The target was a tetratricopeptide repeat protein from Acinetobacter, or possibly one domain of it.

Target sequence: MNLKEAKEIFEQAIEANRNDNIDKAIELFSQIGKTSNEMKEIYAKAQLNLGNLLSDLKRFSEAEQAYKNVLRADRVESYASAQFNLG

Starting minibinder, 67 residues: SEAIEIILSKIEDPEEREEFYKFVGMLDEVDKHRPPDKPTSLKEEVLERLAEAAKQNPEGFFFQFFN

Here is the predicted structure of the unmutated complex.
């Protein structure tokens, strides 16, 4: 996914949220990954919005993880690699 | 906190300020549901990150994160 595609998905997620399609908004925000240095800001933005939606739904454990991802947005690595890397 | 003051100093629109206060409340709720006696506050860490963004891009940071 490139930055242009990520921006399009982000706008669709915002629109879904405004239309009260919350499950769709969550799905769309979750598709935006931290795949490159140029993606760092849109990833952080997506995870912040995701955390807010999850908090509104009282899904606090998931919201916590999304907010932690905002803090880690400066690291350019695949999410799967981060989970698999032992150190 | 200092992070909240920095962020608020960059938000002039009352609706955006209200949205920010709502966000702070959401962070409070998440922190309340973490195990007690944790060494760090997720709220404070997230707000520090956001305050840094507000210093770097004061005119556009709100739309970058909340729009």
């Amino acid at each position: 996914m490139n930055l242009k595609e990520a921006k399009e998905i982000f706008e669709q997620a915002i629109e879904a949220n405004r239309n009260d399609n919350i499950d769709k908004a969550i799905e769309l925000f979750s598709q935006i990954g931290k795949t490159s240095n140029e993606m760092k800001e849109i990833y952080a933005k997506a995870q912040l919005n995701l955390g807010n939606l999850l908090s509104d739904l009282k899904r606090f454990s998931e919201a916590e993880q999304a907010y932690k991802n905002v803090l880690r947005a400066d690291r350019v690595e695949s999410y799967a690699s981060a989970q698999f890397n032992l150190g | 906190s200092e992070a909240i003051e920095i962020i608020l100093s960059k938000i002039e629109d009352p609706e955006e300020r209200e949205e920010f206060y709502k966000f702070v409340g959401m962070l409070d709720e998440v922190d309340k549901h973490r195990p007690p006696d944790k060494p760090t506050s997720l709220k404070e860490e997230v707000l520090e990150r956001l305050a840094e963004a507000a210093k770097q891009n004061p005119e556009g940071f709100f739309f970058q994160f909340f729009n």

The site was largely helical, with target L48, F60, Y67 and L71 offering nonpolar surface among the charged K45, E64, K68 and D74. The binder met it with helices 2 and 3, the loop between them and its C-terminal tail. Every structure and binding outcome described here was computed, and none was measured.

## Variant 1: F23L and P39K

Binder F23, in helix 2, lay against target L48, N52 and Y67, while loop residue P39 had no lasting contact. Predicted binding improved, and this variant became the running best. L23 kept target L48 and Y67 but left N52, and binder M26 gained target D56. The smaller side chain may have let the helix settle, although neither substitution was tested alone.

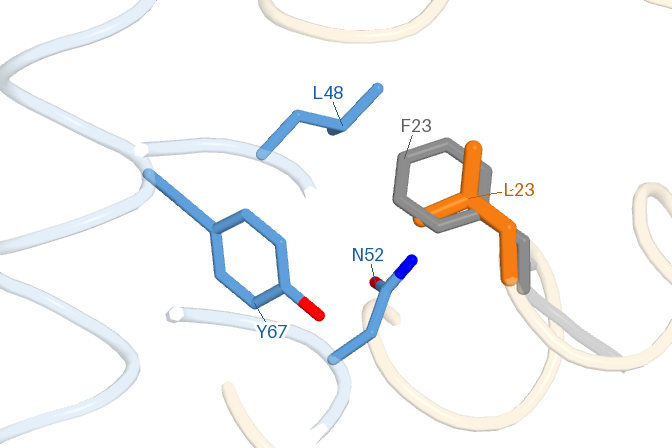
F23L, with the old side chain gray, the new one orange and target L48, N52 and Y67 blue. Only one of the repeated predictions is pictured each time, with dashes for its possible hydrogen bonds; only those that persist from model to model count as bonds in the text.

## Variant 2: L23Y and M26Y

Tyrosines replaced binder L23, which touched target L48 and Y67, and its helix neighbour M26, which touched target N52, S55 and D56. The modelled interface became far weaker. No reliable pose emerged, perhaps because a large, polar-tipped ring fitted poorly at position 23.

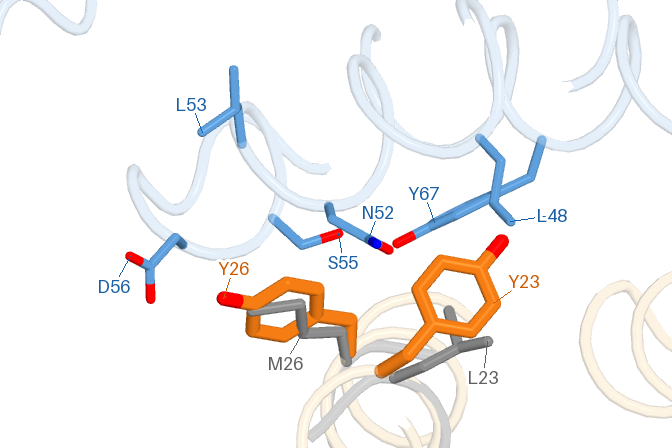
L23Y and M26Y laid onto the earlier pose, near target L48, N52, D56 and Y67.

## Variant 3: R34T and N67Y

Binder loop residue R34 formed a salt bridge with target E64, and terminal N67 grazed target F10, I14 and R18. Binding was predicted to be reduced. The binder adopted a different pose, with T34 disengaged and Y67 making a backbone hydrogen bond to target K45. Losing the charge pair plausibly contributed.

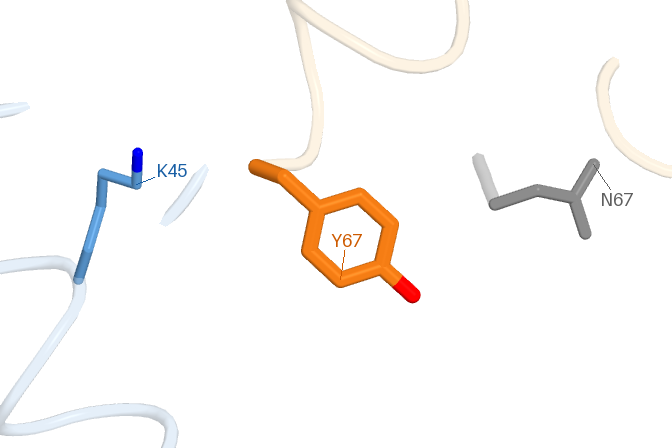
N67Y beside target K45, with the old binder laid onto the new pose.

## Variant 4: R34N and E45L

These substitutions removed the arginine paired with target E64 and a helix 3 glutamate resting on target L71. The computed result was a large loss relative to the running best. No pose was dependable. Asparagine could not supply the salt bridge, but its effect was inseparable from that of E45L.

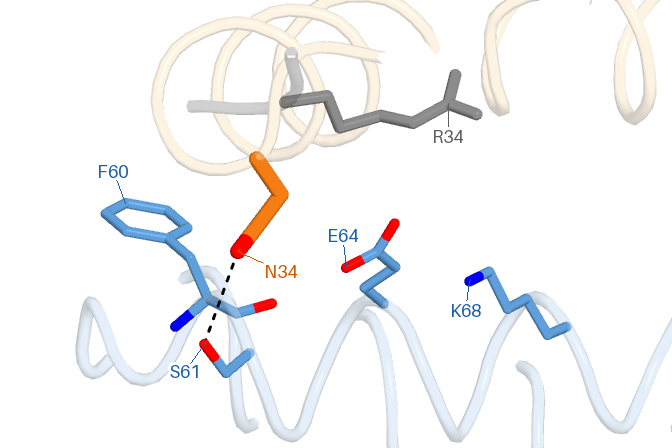
R34N near target F60, E64 and K68.

## Variant 5: L23M and L42N

Both binder leucines touched target Y67, with L23 also meeting target L48 and L42, in helix 3, target E64. The predicted interface weakened greatly. The binder could not be placed reliably; a polar amide may have been a poor cover for the target's aromatic ring.

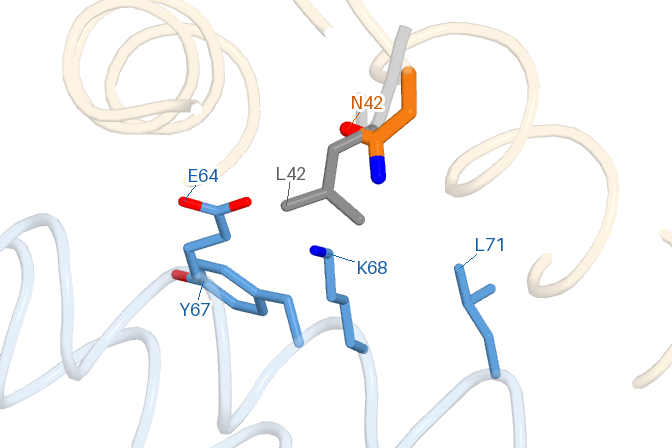
L42N laid onto the earlier pose, near target E64, Y67, K68 and L71.

## Variant 6: R49K and Q64F

Binder R49, in helix 3, touched target L71 and paired with D74, while tail residue Q64 brushed target E41 and K45. Predicted binding was essentially unchanged, and neither substitution was kept. K49 preserved those contacts and added target V70, suggesting that either positive side chain served. F64 remained peripheral.

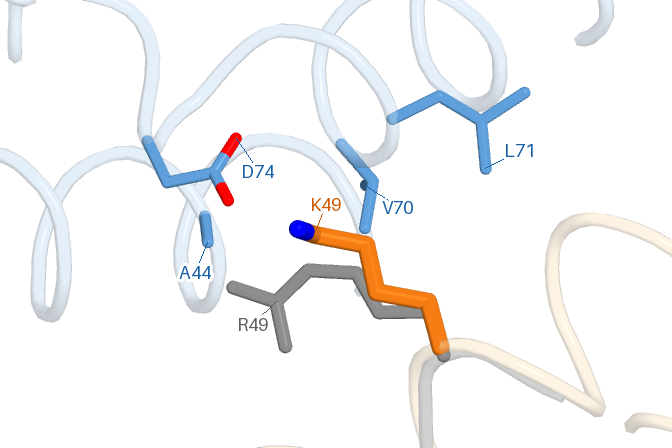
R49K with target V70, L71 and D74.

## Variant 7: V30W and E45L

Binder V30, in helix 2, sat against target E64 and Y67, and binder E45 against target L71. Computed binding fell far below that of the running best. No credible pose remained. Tryptophan may have been too bulky, although E45L had now appeared in two large losses.

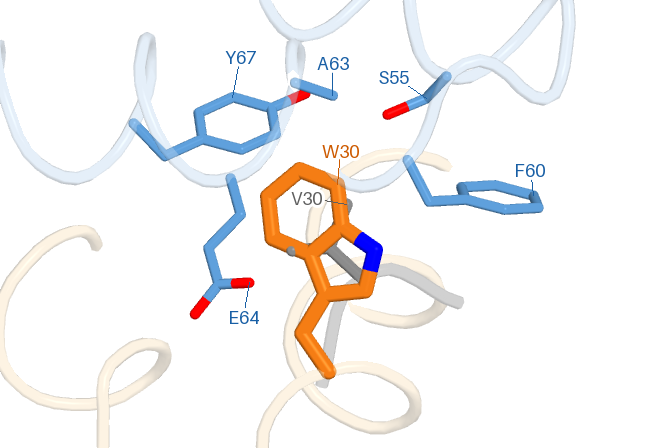
V30W among target F60, A63, E64 and Y67.

## Variant 8: L23N and Q64D

Binder L23 covered target L48 and Y67, whereas Q64 only skimmed target E41 and K45. The interface was predicted to become much weaker. There was no trustworthy pose to inspect, but asparagine probably suited the nonpolar patch poorly, and aspartate may have repelled target E41.

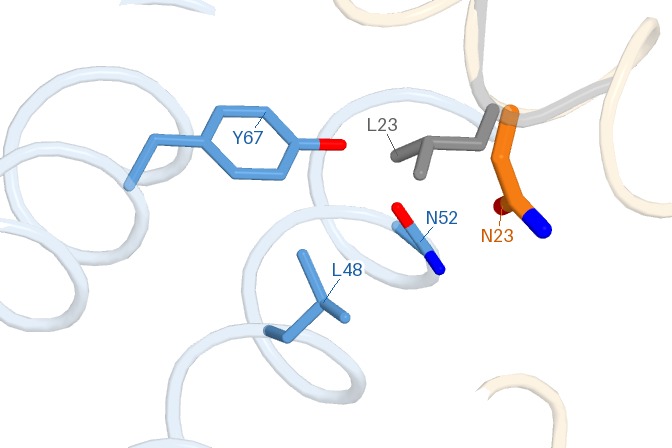
L23N laid onto the earlier pose, near target L48, N52 and Y67.

## Variant 9: L42Q and L50H

In binder helix 3, L42 contacted target E64 and Y67, and L50 lightly touched target L48. Modelled binding was sharply reduced. The pose became uncertain, and exchanging both leucines for polar residues may have disturbed the interface, the binder's own core, or both.

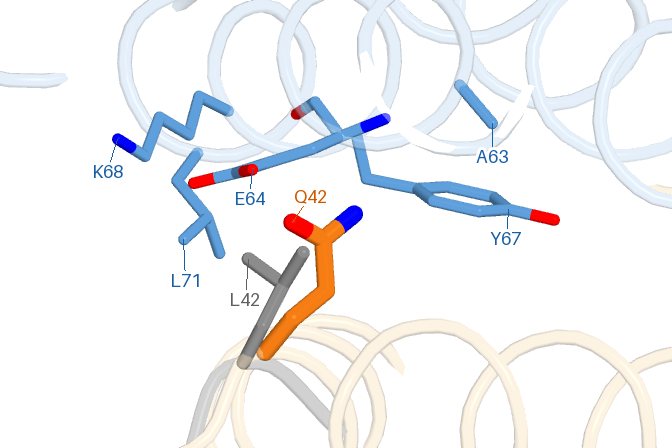
L42Q laid onto the earlier pose, near target E64, Y67 and K68.

## Variant 10: L42W and L50V

The same leucines, one on target E64 and Y67 and the other near target L48, received hydrophobic replacements. The prediction was a large loss in binding, with no settled pose. Hydrophobicity alone seemed insufficient, so size or shape probably mattered at one or both positions.

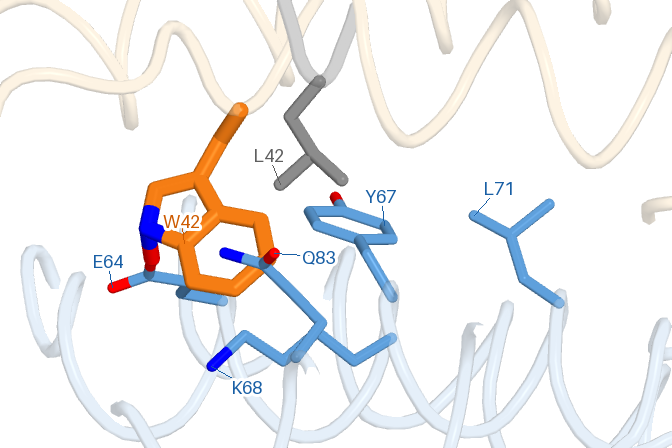
L42W among target E64, Y67, K68 and L71.

## Variant 11: V30R and R34E

Binder V30 rested on target E64 and Y67, and binder R34 balanced the charge of that glutamate. The computed interface became weaker. In a different pose, R30 paired with target D74 and E34 had no stable partner. Repulsion between binder E34 and target E64 may have disfavoured the original arrangement.

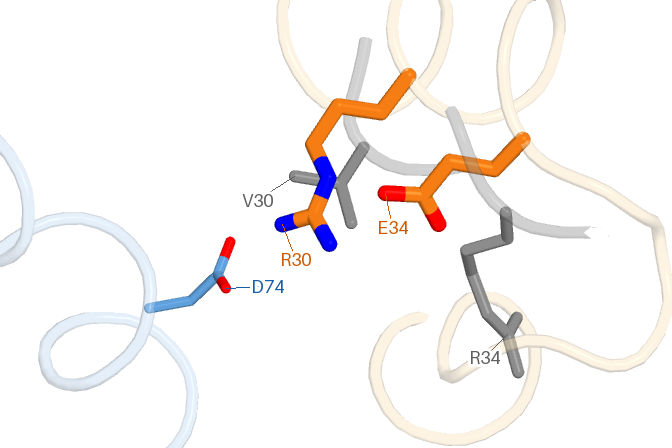
V30R and R34E with target D74, the old binder laid onto the new pose.

## Variant 12: M26Y and Q64R

Binder M26 lay across target N52, S55 and D56, while Q64 bordered target E41 and K45. Predicted binding improved, and both substitutions entered the running best. Y26 retained the packing and added a hydrogen bond to target D56, whereas R64 merely grazed target K45. Tyrosine's hydroxyl plausibly suited this polar patch, though its contribution was not isolated. The result also pointed to L23Y as the likelier liability in variant 2.

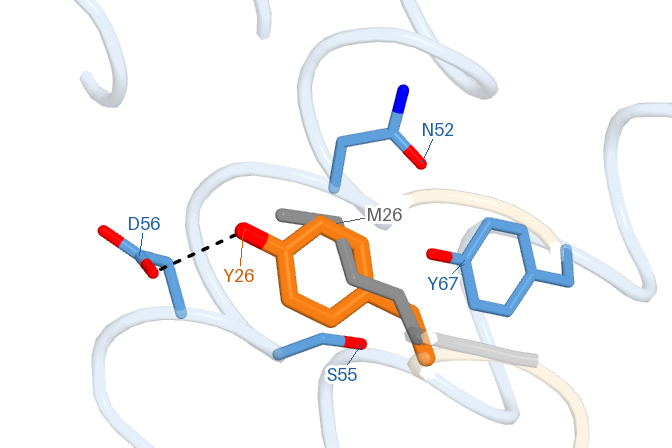
M26Y with target N52, S55 and D56.

## Variant 13: E29D and L42M

Binder E29, in helix 2, leaned on target F60, and binder L42 on target E64 and Y67. Modelled binding showed a loss relative to the running best. D29 still met target F60, and M42 added target K68, so the contacts did not explain the decline.

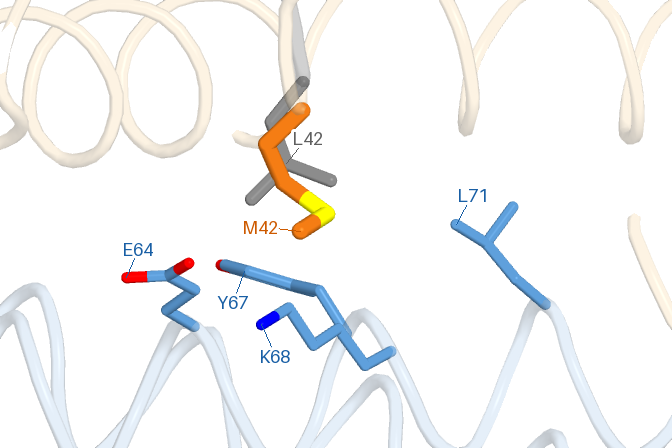
L42M near target E64, Y67 and K68.

## Variant 14: L42M and V46I

Methionine again replaced the leucine on target E64 and Y67, now alongside a substitution at helix 3 residue V46, which touched target L71. The predicted interface became stronger, and both were carried forward. M42 met target Y67 and K68, and I46 spanned target Y67, V70 and L71. In the binder's tail, F61 gained target F10 and I42, and F62 gained target E41. Isoleucine's extra carbon probably filled the nonpolar surface better, since L42M had brought no gain when paired with E29D.

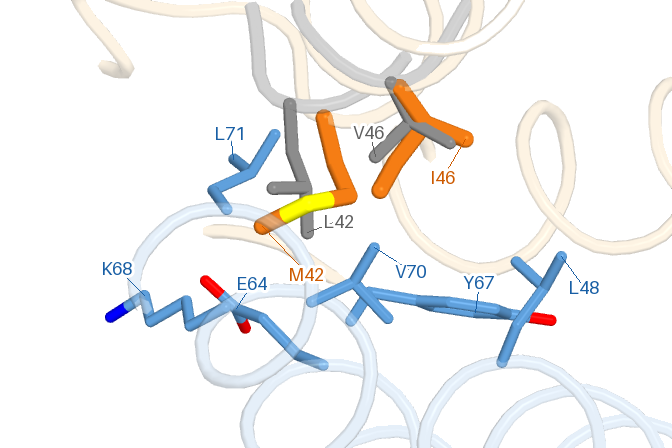
L42M and V46I with target Y67, K68, V70 and L71.

## Variant 15: I6F and K10Y

Binder I6 and K10, in helix 1, had no persistent contact with the target. Computed binding was greatly reduced. The new rings made none either, but the pose shifted and binder F61 lost target F10, E41 and I42. Altered packing within the binder may have displaced its tail.

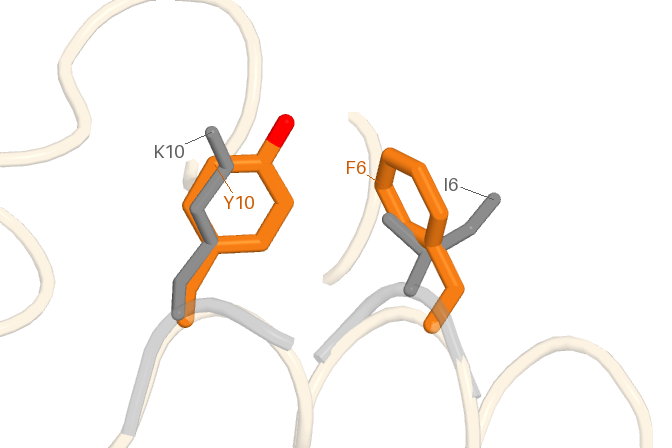
I6F and K10Y, with the old binder laid onto the new pose.

## Variant 16: I46V and G60E

Binder I46 covered target Y67, V70 and L71, and tail residue G60 just reached target E41. The predicted result was a large loss in binding. V46 held only target L71, which binder R49 now also touched, and binder F61 lost target F10, E41 and I42. This supported a role for isoleucine, although placing glutamate near target E41 may also have hurt.

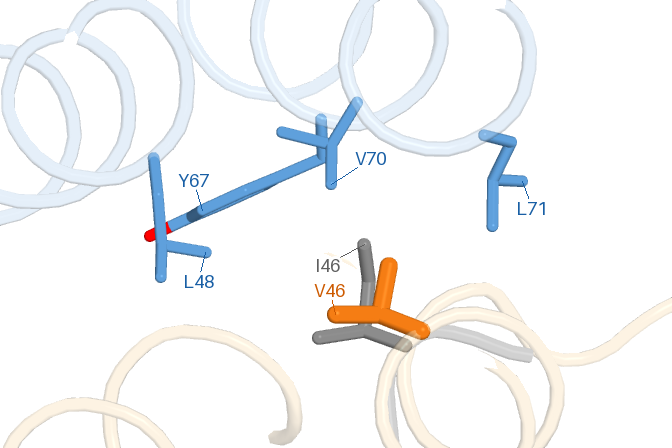
I46V near target Y67, V70 and L71.

## Variant 17: G60E and F65L

In the binder's tail, G60 and F65 made glancing contact with target E41 and K45, respectively. The modelled interface weakened. L65 settled against target A44, K45 and L48, but E60 made no steady contact and binder F61 lost target F10, I42 and K45. The tail may have needed glycine's flexibility or lack of charge.

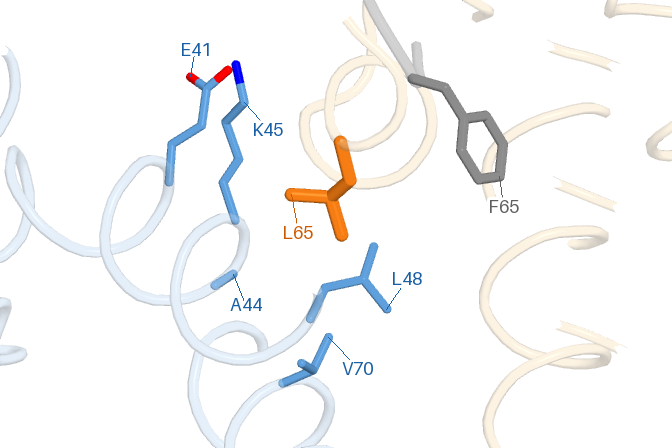
F65L near target A44, K45 and L48, with the old binder laid onto the new pose.

## Variant 18: K10Y and M42I

Binder K10 lay outside the interface, while M42 contacted target Y67 and K68. Binding was expected to be reduced. Binder I42 kept both partners and added target E64, yet the tail lost packing on target F10 and E41 and a backbone hydrogen bond to K45. K10Y had accompanied a loosened tail before, suggesting an indirect effect, though M42I could not be excluded.

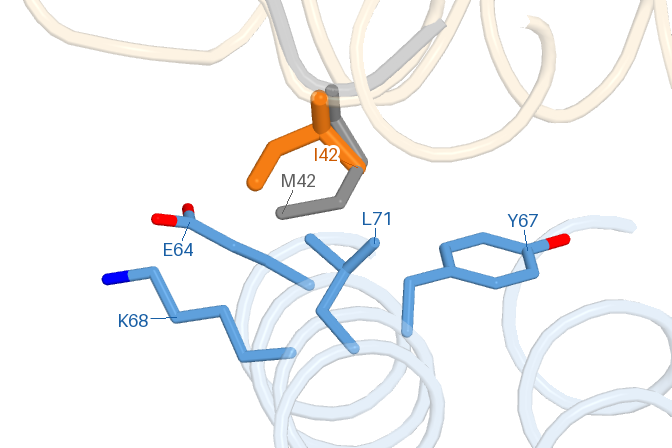
M42I near target E64, Y67, K68 and L71.

## The final design and the target's preferences

Variant 14 was the overall best, carrying F23L, M26Y, P39K, L42M, V46I and Q64R. Its interface was modelled with confidence, and its predicted binding was far better than that of the starting design.

Final sequence: SEAIEIILSKIEDPEEREEFYKLVGYLDEVDKHRPPDKKTSMKEEILERLAEAAKQNPEGFFFRFFN

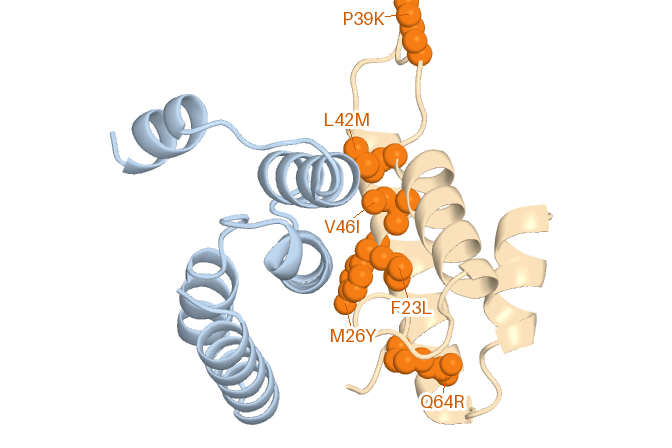
The final complex, with the target pale blue, the binder pale orange and side chains that differ from the start as orange spheres.

The predictions favoured moderately sized nonpolar side chains around target Y67, supplied by binder L23, L27, V30, M42 and I46. Around this centre they favoured a tyrosine at binder position 26, hydrogen bonded to target D56, and positive charges at positions 34 and 49, facing target E64 and D74. Binder E29 and H33 covered target F60, and binder E45 rested on target L71. The tail extended the interface through aromatic F61 and F62 and through backbone hydrogen bonds to target E41 and K45.

Because substitutions came in pairs, the features to avoid remained inferences. The predictions disfavoured variants with polar or very bulky residues at binder positions 23, 30 and 42, without R34, or with leucine at 45 or glutamate at 60. They also disfavoured new aromatic residues in helix 1, even though these lay outside the interface.